The target is dihydroorotate dehydrogenase from Gammaproteobacteria.

Target sequence: MPLLIFCTCPDADIAEHLARELVAAKLAACVNILPGVRSVYAWQGAIESAGEHLLLIKSHRERYAELEALLKQLHPYDVPEIIALPIERGSADYLHWMNSCLAID

Starting nanobody, numbered sequentially along the chain: QVQLQESGGGLVQPGGSLRLSCAASGFSVRDSTMSWVRQAPGEGREWVSFISPGDTYAYYADSVKGRFTIARDNVKNTLYLLMDSLKSDDTAVYYCAKAIRKGDDPRGGYWGQGTQVTVSS

The two are predicted to dock like this:
Amino acid sequence: MPLLIFCTCPDADIAEHLARELVAAKLAACVNILPGVRSVYAWQGAIESAGEHLLLIKSHRERYAELEALLKQLHPYDVPEIIALPIERGSADYLHWMNSCLAID
Amino acid sequence: QVQLQESGGGLVQPGGSLRLSCAASGFSVRDSTMSWVRQAPGEGREWVSFISPGDTYAYYADSVKGRFTIARDNVKNTLYLLMDSLKSDDTAVYYCAKAIRKGDDPRGGYWGQGTQVTVSS
């Protein structure tokens, strides 16, 4: 089952570092890095906002546990945002390419 | 509760060196991911370096790699940033930060008040 994983990062250099590590480890086929994300959240009784970068990570269920572990190891947050959605449909050629990147038969 | 206090900033010439300190209370620096984050006037925050708990993994931004070293002293419960070969682009307020797990926002954290570093001839 192919997965799309969301992870936010505090700046562009950390986002690039995480993306490169995931692809090099064959835990992601591709990572898109989206700048200009405004995160709004509650903290200590107040509503705060921060600029962040969003990673859109293309991977697979068989790689998720290792992917999450690596993100947690290399992330500056104690509890980084890591959530996954199943890719319900994709073009056959693209999904095949993803599996080859992840060394999945 | 958790408190962080930075010190060691100042005015320095290009090529100079500084050591920033961050005294921590209310938690152990050994067991936390600890960061140095800087902000120049009118700019966003930049993660300069962080060091993971228990592991010796240390991250450095490309702009400071090879010039800056993050370290901690678990006996003094203090985080350091050793800064060599300083450039004018390093001029900023430097914050020590602990990102913590909290039920209402896991991206929230504790930050010190900052220490000014100015690199100018």

All structures and binding outcomes here are computed predictions of the interface, with no experiment behind them.

## Mutant 1: G109W

In the prediction, the G109W change seems to hurt. Gly109, in the binder's CDR3, only grazes target Trp43. The new indole rests against target Pro76 and Tyr77, but the salt bridge from binder Lys98 to target Asp78 disappears. Making room for the ring probably costs more than its contacts return.

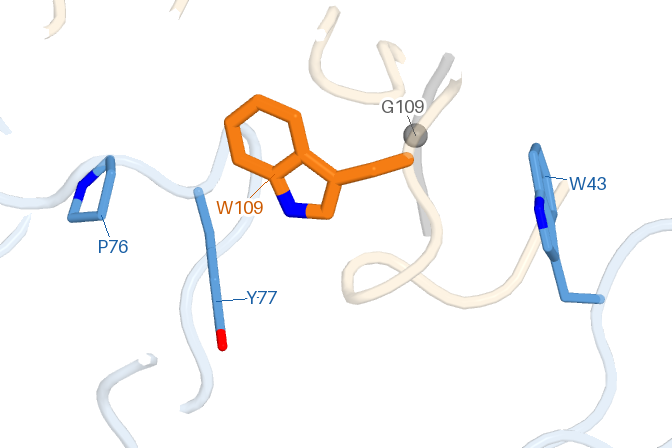
G109W beside target Trp43, Pro76 and Tyr77, with the old side chain gray, the new one orange and target residues blue. Only one of the repeated predictions is pictured each time, with dashes for its possible hydrogen bonds; the text follows the consensus of the predictions, so the two can differ.

## Mutant 2: Y59N+R107K+G109Q

With Y59N+R107K+G109Q, predicted binding goes down sharply, and the binder cannot be placed reliably. In the running best, CDR2 Tyr59 lies against target Ile14 and His17, while binder Arg107 has no stable partner. Losing that ring or crowding position 109 could be responsible, but the substitutions cannot be separated.

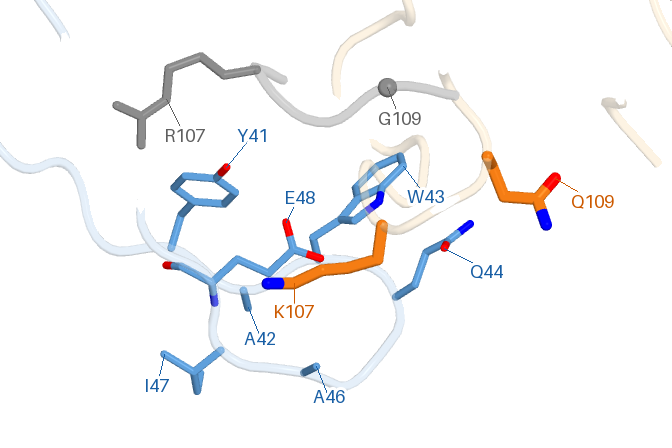
R107K and G109Q overlaid on the earlier pose, near target Tyr41, Trp43 and Glu48.

## Mutant 3: R107N

According to the prediction, R107N makes the binder no better or worse at holding the target. Neither side chain makes a lasting contact from this CDR3 position, so the positive charge looks dispensable. The starting design remains the running best.

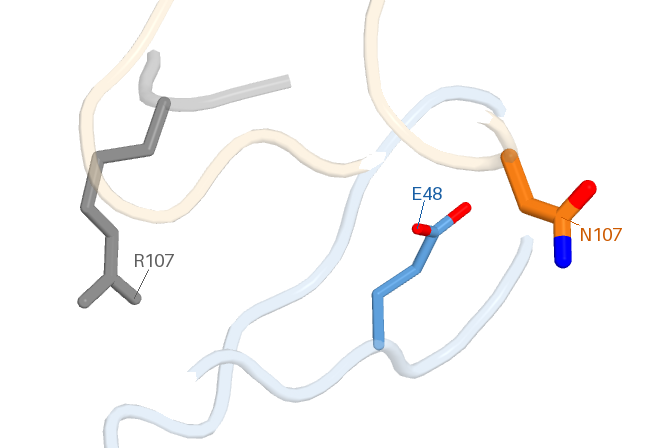
R107N near target Glu48, with the old binder overlaid on the new pose.

## Mutant 4: Y59S+D105L

Per the model, Y59S+D105L probably impairs recognition of the target severely. No dependable binding mode emerges. Binder Asp105 only brushes target Tyr41 to begin with, so the likelier cause is that serine is too small to replace Tyr59 against the target helix carrying Ile14 and His17.

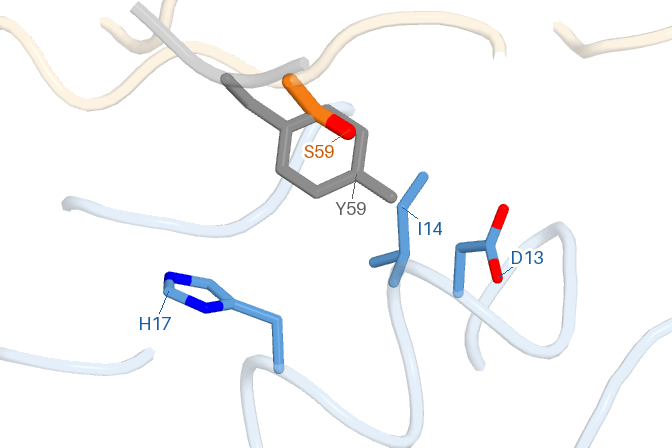
Y59S beside target Asp13, Ile14 and His17.

## Mutant 5: D104S+D105P+R107N

For binding to the target, D104S+D105P+R107N is predicted to be beneficial, and it becomes the running best. In CDR3, Pro105 sits against target Tyr41, which the aspartate hardly reached, and Asn107 meets target Ala50. Binder position 104 trades faint contact with target Trp43 and Gln44 for faint contact with Tyr41.

Proline may stiffen the loop while offering the aromatic ring a nonpolar surface, and shedding two carboxylates may suit this acidic site. Since R107N alone is neutral, the gain seems to need at least one of the other substitutions.

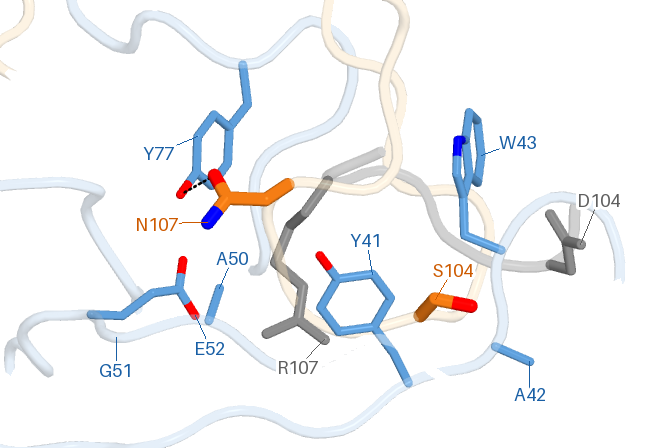
R107N and D104S near target Tyr41, Trp43, Ala50 and Glu52.

## Mutant 6: P53K

The P53K change seems to do nothing to predicted binding and is not kept. Neither residue engages the target steadily from this CDR2 position. Elsewhere, binder Arg45 hydrogen-bonds to the backbone of target Pro10 and Gly51, and binder Lys102 reaches target Ser39, while binder Asn107 leaves target Ala50. These shifts bring no apparent net benefit.

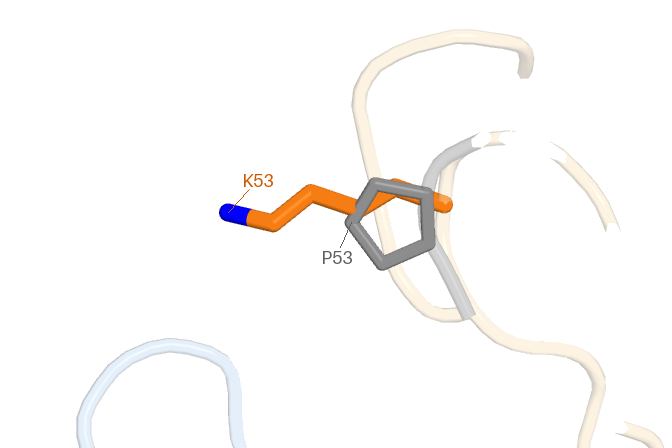
P53K, with no target residue close enough to draw.

## Mutant 7: Y57F+Y59K+A99N

What happens to modelled binding with Y57F+Y59K+A99N is that it drops steeply, leaving no trustworthy placement. In the running best, CDR2 Tyr57 hydrogen-bonds to target His17 and leans on Leu74, while CDR3 Ala99 nestles against target Tyr77 and pairs backbones with Asp78. Phenylalanine lacks the hydroxyl, lysine replaces the Tyr59 ring with a charge, and asparagine puts polar bulk in a snug spot. Any of these could matter.

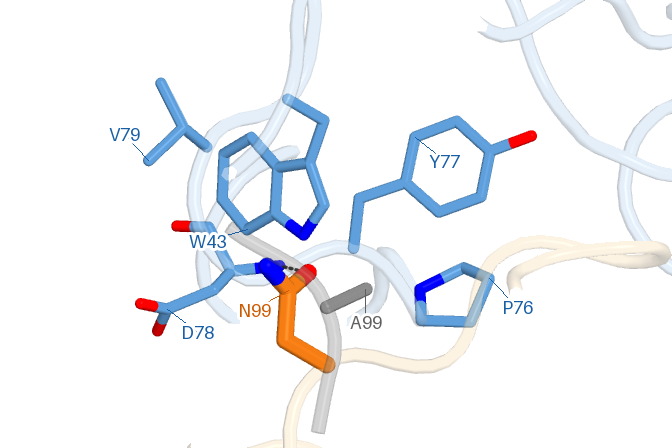
A99N among target Trp43, Pro76, Tyr77, Asp78 and Val79.

## Mutant 8: Y57R+N107D

According to the prediction, Y57R+N107D makes the binder much worse at holding the target. Binder Arg57 contacts target Gln73 instead of His17 and Leu74, and binder Asp107 leaves target Ala50 to skim Tyr41 and Trp43. New contacts from binder Phe50 to target Ile14 and binder Lys102 to target Tyr77 do not compensate. Both the missing tyrosine and a negative charge near target Glu48 are plausible causes.

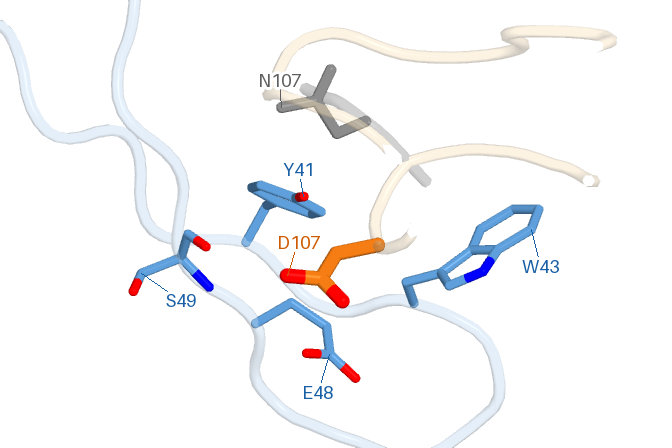
N107D near target Tyr41, Trp43 and Glu48, with the old binder overlaid on the new pose.

## Mutant 9: S52D

Per the model, S52D probably does severe damage to recognition of the target. CDR2 Ser52 makes only glancing contact with target Gln73, yet the mutant has no convincing bound position. The contacts do not explain this, though a carboxylate may be poorly tolerated near the backbone carbonyls that end this target helix.

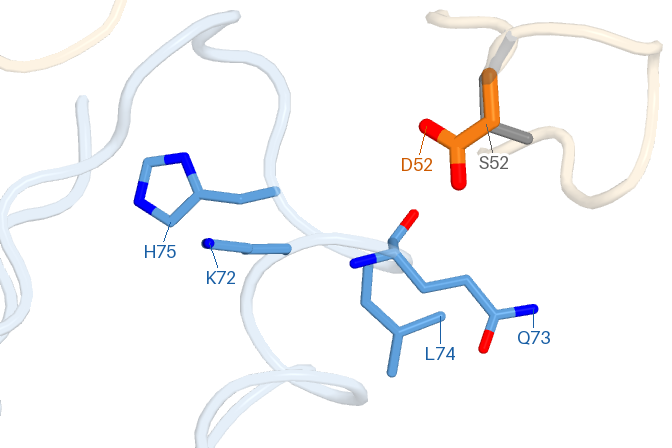
S52D overlaid on the earlier pose, near target Lys72, Gln73, Leu74 and His75.

## Mutant 10: Y57F+N107E+G109L

For predicted binding, Y57F+N107E+G109L is strongly detrimental, and the binder's placement becomes uncertain. Phe57 cannot keep the hydrogen bond to target His17, and Glu107 adds an acid near target Glu48. Binder Gly109 donates or accepts a backbone hydrogen bond with target Trp43 in the running best, a close approach that leucine may obstruct. The individual effects are unresolved.

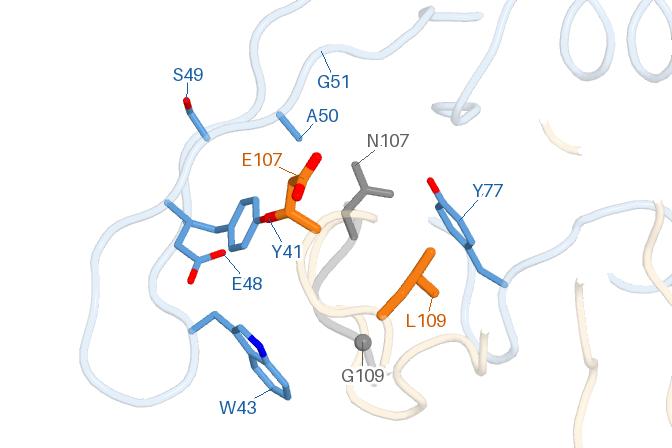
N107E and G109L near target Tyr41, Trp43, Glu48 and Ala50.

## Mutant 11: R101Y

The R101Y change seems to help in the model, and it joins the running best. CDR3 Arg101 scarcely reaches target Tyr77 and Val79, whereas tyrosine settles against target Trp43 and Val79. An aromatic ring probably suits this hydrophobic patch better than a flexible, charged chain.

Next door, binder Lys102 gains a hydrogen bond to target Thr8 and contacts with Ser39 and Glu52, although binder Asn107 loses target Ala50. Some of the benefit may therefore come from reseating the loop.

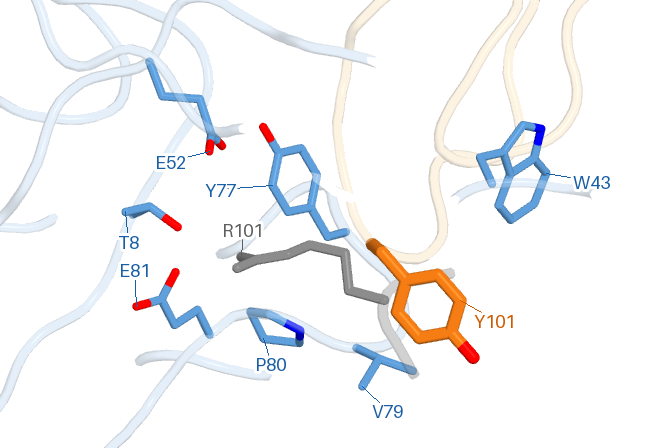
R101Y with target Thr8, Trp43, Glu52, Tyr77 and Val79.

## Mutant 12: T33I+P53K+Y101G

With T33I+P53K+Y101G, expected binding goes down. CDR1 Ile33 touches target Pro76 as threonine did, and binder Lys53 forms a salt bridge with target Asp78. Binder Gly101 gains a backbone hydrogen bond to that aspartate but gives up target Trp43 and Val79, while binder Ile100 picks up the tryptophan.

Further along CDR3, Gly103 loses its hydrogen bond to target Tyr77, and Ser104 lets go of target Ser49 and Ala50. Removing the ring plausibly loosens the loop.

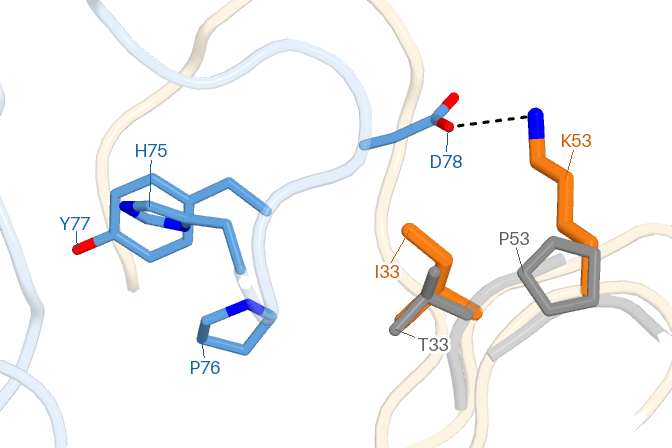
T33I and P53K near target His75, Pro76, Tyr77 and Asp78.

## Mutant 13: R30G+P53K+I100G

According to the prediction, R30G+P53K+I100G leaves the binder far worse at holding the target. Binder positions 30 and 53 have no steady partner before or after. Binder Ile100, however, pairs its backbone with target Asp78 and Val79, and glycine loses those hydrogen bonds.

Binder Ala99 also loses its backbone bond, and Lys102 leaves target Ser39 and Tyr41, despite gains at binder Asn107 and Gly109. A beta-branched residue probably holds this stretch in the extended shape needed for pairing.

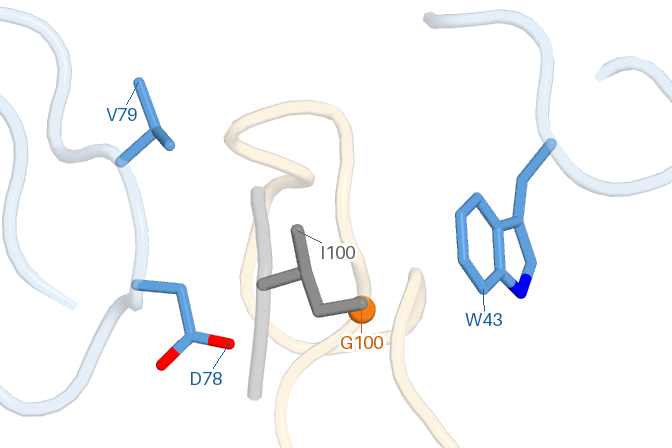
I100G beside target Trp43, Asp78 and Val79.

## Mutant 14: T33I+P53K+I100G

Per the model, T33I+P53K+I100G probably impairs recognition of the target. The binder shifts, keeping Ile33 on target Pro76, bridging Lys53 to target Asp78 and bringing Pro105 and Pro106 onto target Tyr41. Backbone pairing at binder positions 99 and 100 is again lost, along with the Lys98 salt bridge and Tyr101's contact with target Trp43. The new contacts may explain why the drop is milder than in the previous mutant.

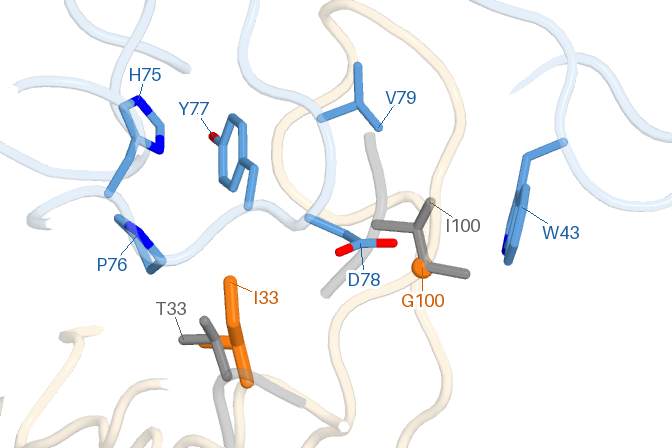
T33I and I100G near target Trp43, Pro76, Asp78 and Val79.

## Mutant 15: T33I+A58T

For computed binding, T33I+A58T is beneficial, and both substitutions are carried forward. Binder Ile33 still meets target Pro76, perhaps a better nonpolar match than threonine, while CDR2 position 58 stays out of steady contact. Binder Arg45 gains target Pro10 and binder Ile100 settles against target Asp78, though binder Asp62 comes near the like-charged target Asp13. Neither substitution is tested alone, so the credit belongs to the pair.

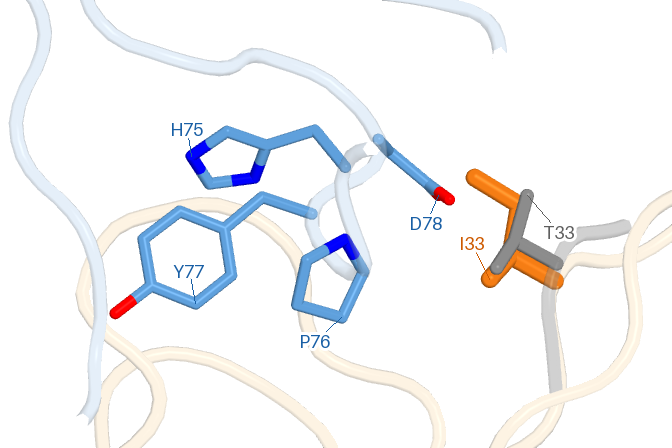
T33I beside target His75, Pro76, Tyr77 and Asp78.

## Mutant 16: I33T+I100G+N107P

The I33T+I100G+N107P change seems to hurt predicted binding badly. Binder Thr33 retains target Pro76, but Gly100 loses the backbone pairing and the contact with target Trp43. In the running best, binder Asn107 lies against target Trp43 and hydrogen-bonds to Glu48. Proline has no donor and makes only fleeting contacts. Binder Arg45 also releases target Pro10 and Gly51, so the disruption extends beyond CDR3.

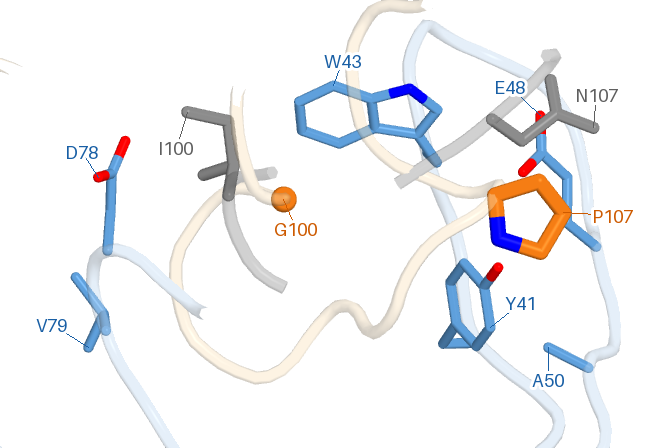
N107P and I100G near target Trp43, Glu48, Asp78 and Val79.

## Mutant 17: I100A+N107R

What happens to predicted binding with I100A+N107R is that it falls a long way. Binder Ala100 still reaches target Trp43 but loses the backbone bonds to Asp78 and Val79, suggesting that a methyl group is too little to hold the loop in register. Binder Arg107 loses the hydrogen bond to target Glu48. Arginine and asparagine are interchangeable in the starting loop, but may no longer be here.

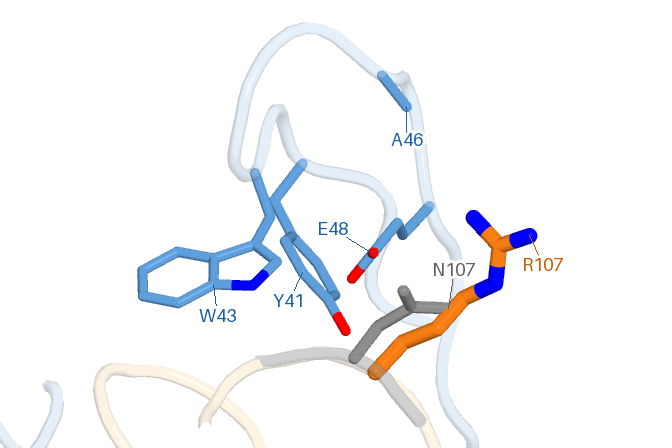
N107R near target Tyr41, Trp43, Ala46 and Glu48.

## The overall best and what the target wants

The overall best is mutant 15, which carries T33I+A58T+R101Y+D104S+D105P+R107N. It is predicted to bind far better than the starting design, with a confidently modelled interface.

Final sequence: QVQLQESGGGLVQPGGSLRLSCAASGFSVRDSIMSWVRQAPGEGREWVSFISPGDTYTYYADSVKGRFTIARDNVKNTLYLLMDSLKSDDTAVYYCAKAIYKGSPPNGGYWGQGTQVTVSS

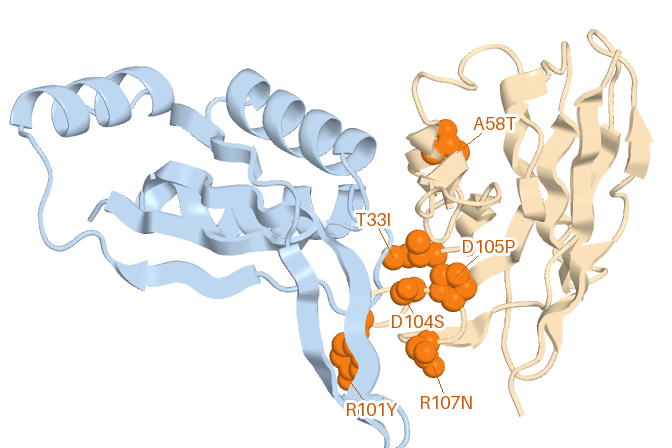
The final complex, with the target pale blue, the binder pale orange and side chains that differ from the start as orange spheres.

The predictions favor an aromatic binder face of Trp47, Phe50, Tyr57 and Tyr59 over target Pro10, Ile14, His17 and Leu74 through Tyr77, with binder Ile33 alongside. In CDR3, they favor a small Ala99 and a branched Ile100 pairing with the backbone of target Asp78 and Val79, followed by an aromatic residue at 101 against target Trp43 and Val79.

Target acids are met by complementary binder groups: Lys98 bridges to Asp78, Lys102 bridges to Glu52 and Glu81, and Asn107 hydrogen-bonds to Glu48. The favored loop also has uncharged serine and proline at 104 and 105.

The clearest things to avoid in the binder are aspartate at 52 and tryptophan at 109, each unfavorable alone. On the evidence of combined substitutions, the predictions also disfavor replacing Tyr57 or Tyr59, shrinking Ile100 or Tyr101, placing an acid at 107, or putting glutamine or leucine at 109.